A lone phenylalanine sits among glutamates, a lysine and an arginine on a helix of our target, a DUF4242 domain-containing protein from Gammaproteobacteria. That helix, with the helices and loops nearby, forms the surface we are going to look at.

Here is the target: MMKNYMVAHTFKSEEHRSKHFEASSQLTPEYMREHMKNDSASFQMNWGNPDEMVTYCWWKAESPAAILEMLGEMAELYHNDIKEMPLVANVAD

And here is the starting binder, a nanobody: QVQLVETGGGLVQPGGSLRLSCTASGFRFQFSKMNWVRQAPGKGLEWLSGILSIGNDTYYADSVKGRFTISRDNAKNTLYLQMNSLQPDDTAVYFCAKERLQFIRRRIVPTEIIWGQGTQVTVSS

Every structure and outcome I describe is a computed prediction, and none comes from an experiment. Residues are numbered sequentially along each chain, without an antibody scheme. Each mutant is compared with the parent sequence, meaning the best design so far. At the outset, that is a nanobody with no reliable placement on the target.

We begin in CDR2, where the G55Y change is predicted to be neutral for binding. Tyrosine puts a large ring where there was no side chain, but the binder has no dependable pose with either residue, so there are no contacts to interpret. We keep the glycine.

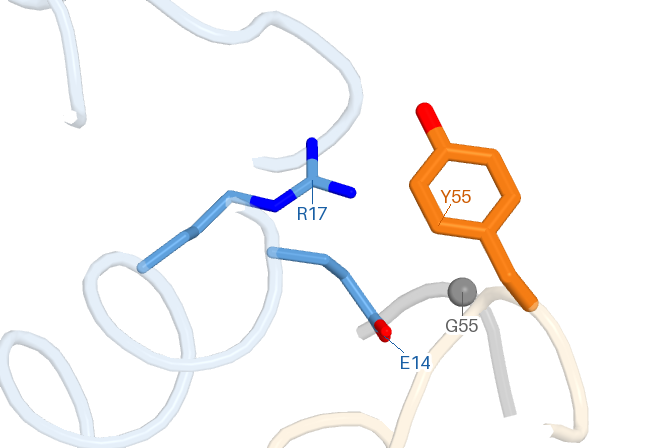
G55Y near target Glu14 and Arg17, with the old residue in gray, the new one in orange and target residues in blue. These views use one predicted model apiece and draw its polar contacts as dashes; some don't hold up in repeat predictions, and the text doesn't count them.

After L52F, also in CDR2, the binder is expected to bind far more tightly. It now takes up a well-defined position, with its Phe52 lying against target Glu14 and Glu15. Glutamate is charged only at its tip, and a flat ring may cover the carbon stems better than a branched leucine does. This mutant becomes the parent sequence.

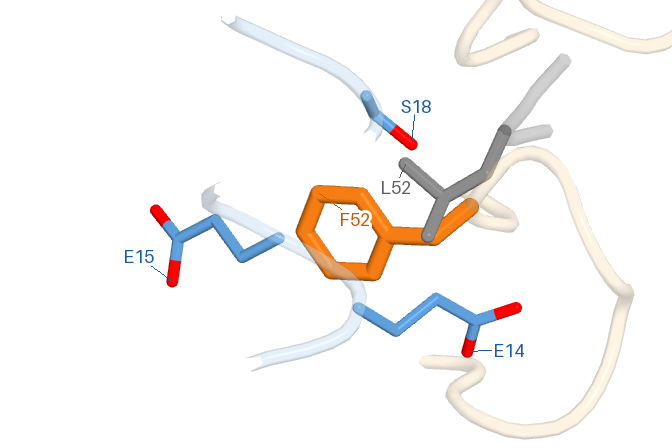
L52F beside target Glu14, Glu15 and Ser18.

For the mutant with L101Y and F103A in CDR3, predicted affinity falls sharply. In the parent sequence, Leu101 rests on target Glu22 and Ala23, with a backbone hydrogen bond to Glu22. Binder Phe103 bonds backbone to backbone with target Ala23 and nestles against that residue, Leu27, Leu71 and Met74. The mutant has no convincing pose. Pulling a ring out of such greasy surroundings is a plausible cause, but the tyrosine could share the blame. We keep neither.

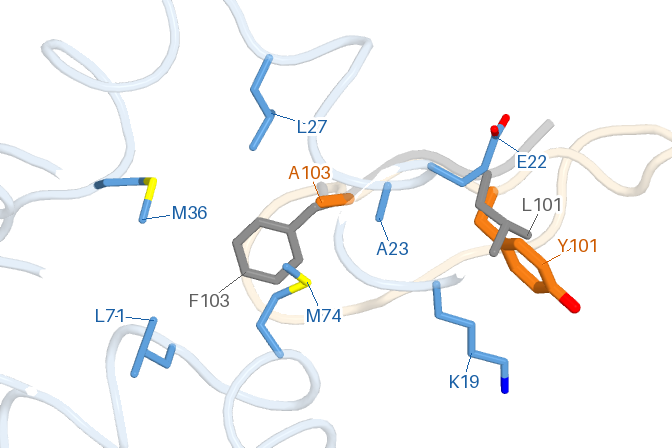
L101Y and F103A among target Glu22, Ala23, Leu27, Leu71 and Met74.

Together, D57K in CDR2 and K98H in CDR3 are computed to be neutral. Binder Asp57 has a backbone hydrogen bond to target Glu14 but also sits near its like charge, while binder Lys98 forms a salt bridge with target Glu22. Neither new residue holds a contact, and binder Phe31, Ser32 and Ser53 lose interactions too. Relief of repulsion may offset those losses. The parent sequence stands.

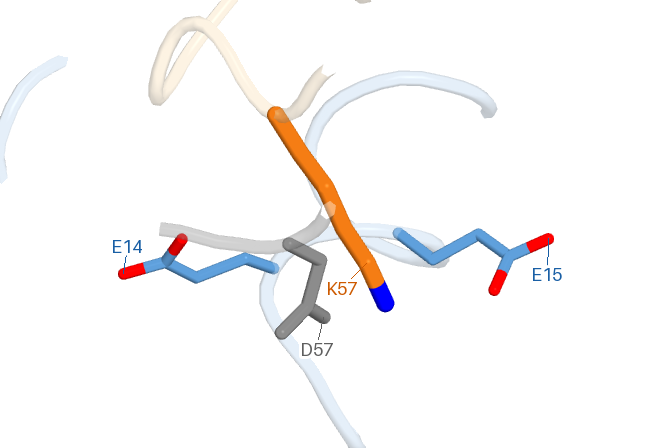
D57K near target Glu14 and Glu15.

After R106G in CDR3, the binder is predicted to bind far more loosely. Its Arg106 lies along target Glu69, forms a salt bridge with it, and bonds backbone to backbone with target Glu73. With glycine, the binder cannot be placed reliably. The replacement removes a positive charge from an acidic patch and probably slackens the loop as well, so arginine stays.

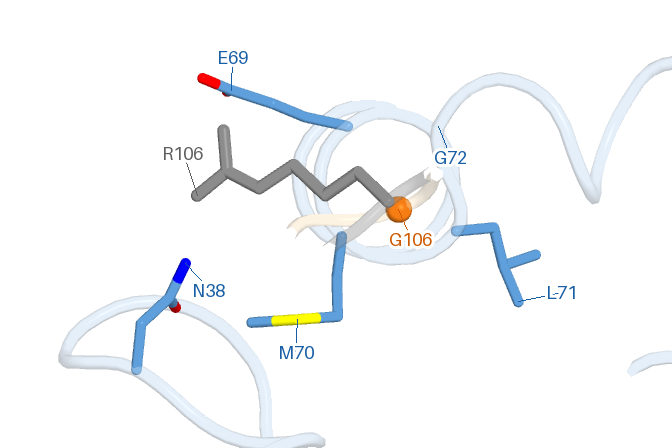
R106G beside target Glu69, Met70, Leu71 and Gly72.

For the R100Y mutant, modelled affinity falls relative to the parent sequence. This CDR3 arginine only grazes target Glu22 and Gln26, and the tyrosine only grazes Gln26. Elsewhere, binder Ser53 loses its backbone hydrogen bond to target Ser18. Such light contacts do not really explain the result. We set the tyrosine aside.

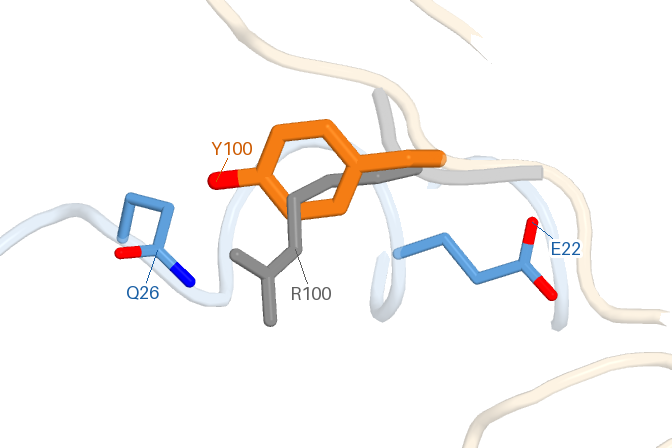
R100Y near target Glu22 and Gln26.

The S53A change in CDR2 is predicted to help binding. Serine hydrogen-bonds to target Arg17 and Ser18, whereas alanine keeps the backbone bond to Ser18 and settles against that residue. Around it, binder Ile54 shifts from target Glu14 onto Phe21 and Pro50, and target Glu22 trades polar contacts with binder Ser32 and Lys98 for packing with Lys33. My reading is that shedding the hydroxyl allows a snugger fit, worth more than the bonds given up. We carry Ala53 forward.

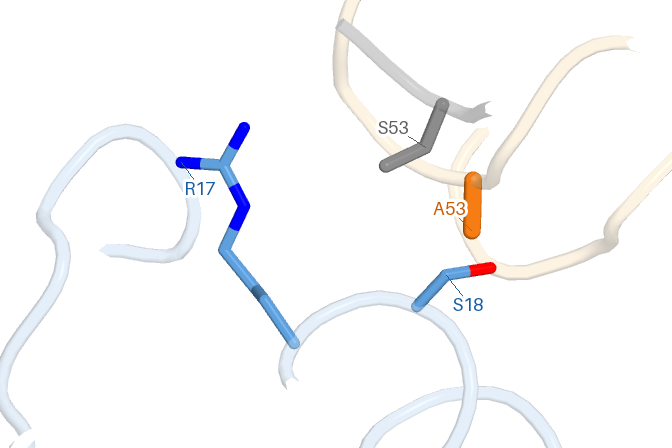
S53A against target Arg17 and Ser18.

After F31H in CDR1 and D57S in CDR2, the binder is expected to bind more loosely. Histidine keeps the phenylalanine's contacts with target Phe21 and Pro50 but loses Ser25. The new serine exchanges charge repulsion for a hydrogen bond with target Glu14. Although some contacts appear elsewhere, binder Ala53 comes away from target Ser18. A polar ring may suit the nonpolar patch less well, but this pair cannot establish that. Both replacements are dropped.

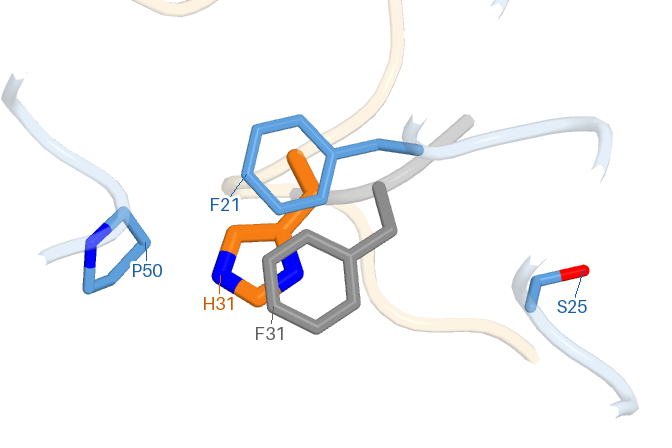
F31H beside target Phe21, Ser25 and Pro50.

For the mutant with Q30R in CDR1 and R100N in CDR3, computed affinity rises. Binder Gln30 has no lasting partner, but Arg30 reaches target Asp51 and forms a salt bridge. Binder Asn100 gives up the arginine's contact with target Gln26, and binder Phe103 now also touches target Met36. The new charge pair is an appealing explanation, though the replacements arrive together and we cannot divide the credit. Both enter the parent sequence.

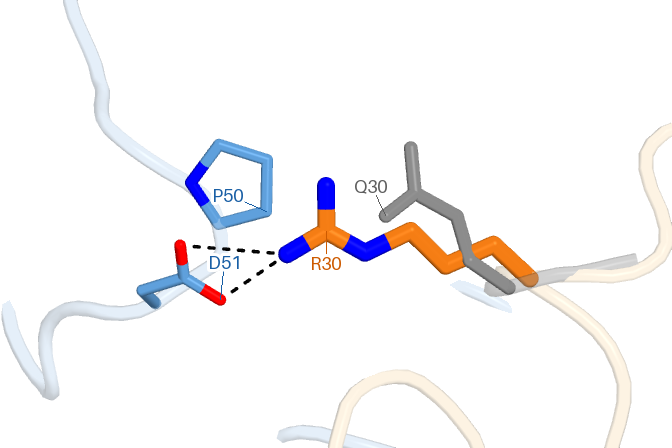
Q30R near target Pro50 and Asp51.

The A53N change is predicted to hurt binding badly. Asparagine hydrogen-bonds to target Ser18, but alanine's packing and backbone bond there disappear. Binder Ile54 also leaves target Phe21 and Pro50, and binder Lys33 leaves target Glu22. As with serine, a larger, polar side chain seems to keep CDR2 from seating closely. Alanine stays.

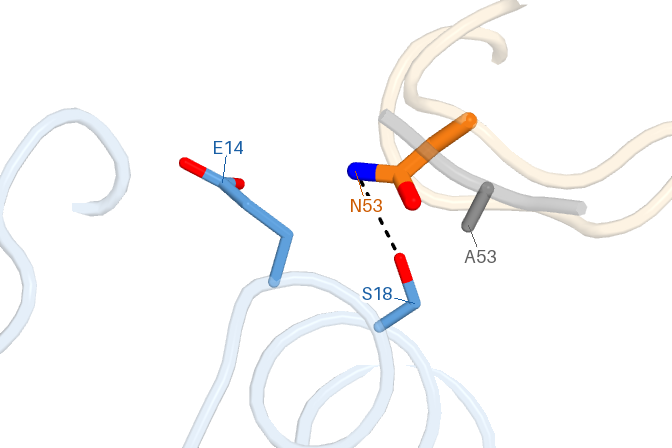
A53N near target Glu14 and Ser18, with the old binder laid onto the new pose.

After R30Y in CDR1 and I108L in CDR3, the binder is expected to bind much as before. Its Tyr30 swaps the salt bridge to target Asp51 for a hydrogen bond and leans on target Pro50. Its Leu108 retains isoleucine's backbone bond to target Glu73 and its packing with Glu73, Met74 and Leu77, but misses Lys19 and Ala23. Other contacts reshuffle, mostly in CDR3. Both residues may be adequate substitutes, or their effects may cancel. The parent sequence is unchanged.

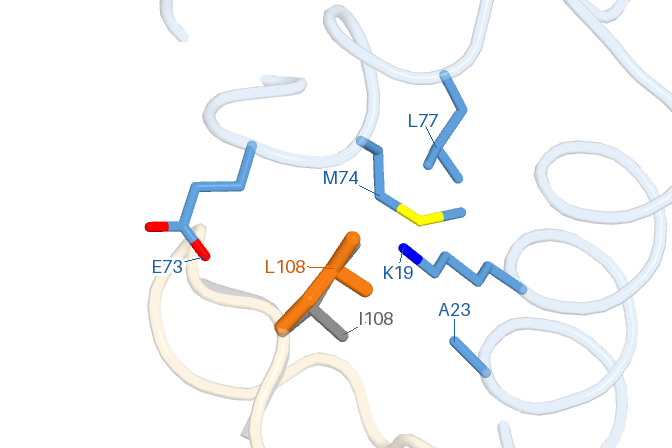
I108L among target Lys19, Ala23, Glu73, Met74 and Leu77.

For the F103Y and R106G mutant, predicted affinity falls steeply. Binder Tyr103 still meets target Ala23 and Met74 and adds hydrogen bonds to the backbone of Met70 and Leu71, but no longer packs with Met36 or Leu71. Binder Gly106 keeps the backbone bond to target Glu73 while losing arginine's hold on Glu69 and Met70. Since R106G alone is very costly in an earlier parent sequence, it may account for this drop, leaving the tyrosine's effect open. We take neither.

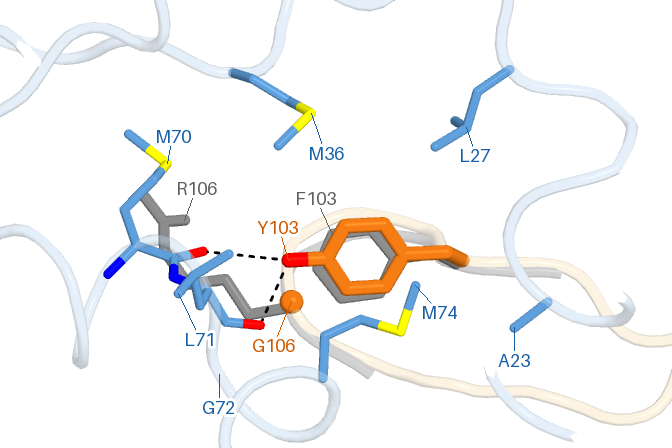
F103Y and R106G among target Ala23, Met36, Met70, Leu71 and Met74.

The D57T change is modelled as neutral. Threonine removes the negative charge beside target Glu14 and hydrogen-bonds to it instead. You might expect a gain, but perhaps water already screens the repulsion and competes for the new bond. We stay with aspartate.

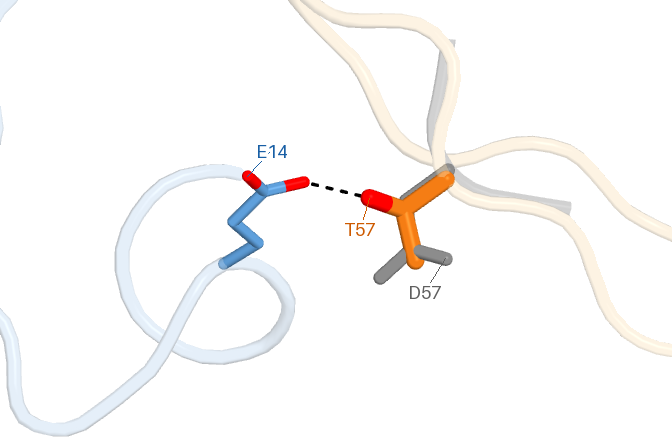
D57T beside target Glu14.

After R30Q and A53S, which restore the starting residues at those positions, the binder is predicted to bind far more loosely. Glutamine loses the salt bridge to target Asp51. Serine regains its hydrogen bonds to target Arg17 and Ser18, while binder Ile54 slips from target Phe21 and Pro50 back to Glu14. That mirrors what we see with S53A alone, so serine probably bears part of the cost. Arg30 and Ala53 remain in the binder.

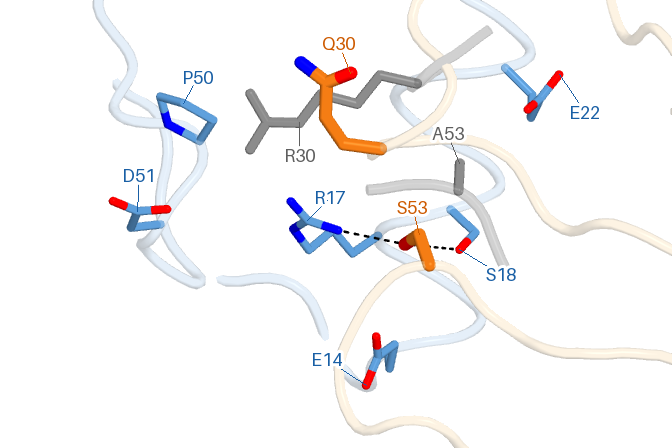
R30Q and A53S with target Arg17, Ser18, Pro50 and Asp51.

For the mutant with F31V in CDR1 and I54K in CDR2, computed affinity falls a long way. Valine still touches target Phe21 but lacks phenylalanine's reach to Pro50. Lysine abandons isoleucine's contacts with target Arg17, Phe21 and Pro50 and lies against Glu14, while binder Ala53 loses target Ser18. Both replacements strip cover from the same nonpolar patch, which likely explains their joint cost. Neither is kept.

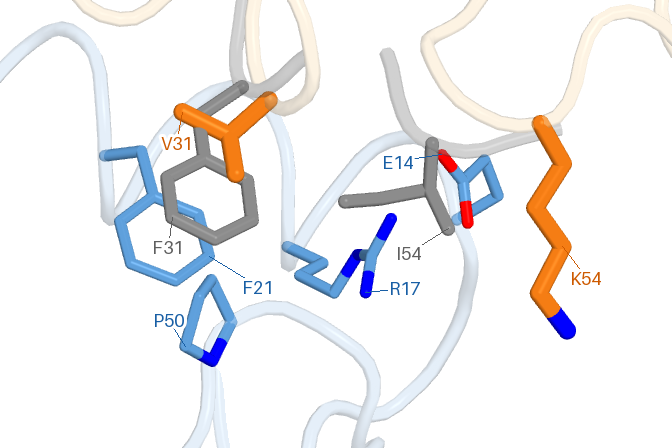
F31V and I54K near target Glu14, Arg17, Phe21 and Pro50, with the old binder laid onto the new pose.

The combination of I54V and F103T is expected to hurt binding severely. Valine preserves isoleucine's contacts with target Arg17, Phe21 and Pro50. Threonine loses phenylalanine's backbone bond to target Ala23 and its close fit against Ala23, Met36, Leu71 and Met74, merely brushing Ala23, Tyr31 and Met74. The contacts point toward the missing ring, although neither replacement is tested alone. The parent sequence stands.

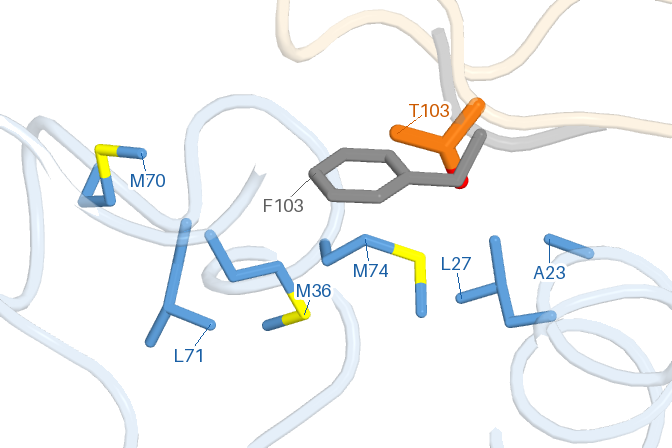
F103T among target Ala23, Met36, Leu71 and Met74.

So the best design overall carries Q30R, L52F, S53A and R100N. It has a well-defined modelled interface and is predicted to bind far better than the start.

Here is its sequence: QVQLVETGGGLVQPGGSLRLSCTASGFRFRFSKMNWVRQAPGKGLEWLSGIFAIGNDTYYADSVKGRFTISRDNAKNTLYLQMNSLQPDDTAVYFCAKENLQFIRRRIVPTEIIWGQGTQVTVSS

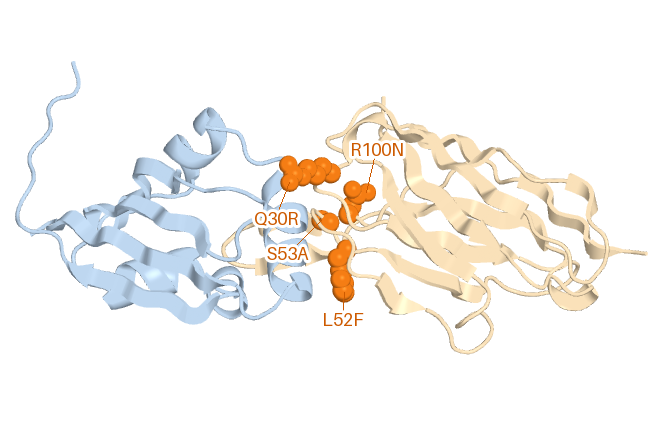
The whole final complex, with the target in pale blue, the binder in pale orange and the side chains that differ from the start as orange spheres.

What, then, does this target want? The predictions favor close nonpolar packing, flanked by positive charges that meet its acidic residues. In CDR2, they favor phenylalanine at 52 against target Glu15 and Ser18, and a small alanine at 53 against Ser18. Both preferences rest on single replacements. With less certainty, because the evidence comes from pairs, they favor an aromatic ring at binder position 31 and a branched hydrophobic residue at 54, together covering target Pro50 and Phe21, the phenylalanine we began with.

In CDR3, the predictions favor arginine at 106 beside target Glu69. Paired replacements also suggest phenylalanine at 103, tucked among target Ala23, Met36, Leu71 and Met74, and an aliphatic residue at 108 against target Met74 and Leu77. Back in CDR1, position 30 appears to suit a side chain that can reach target Asp51, while position 57 in CDR2 looks tolerant.

The things to avoid, on these predictions, are polar side chains at binder position 53, glycine at 106, and probably small residues at 103 or anything that uncovers target Phe21 and Pro50. Be wary, too, of trading packing for a side-chain hydrogen bond, because at position 53 the predictions consistently favor the packing.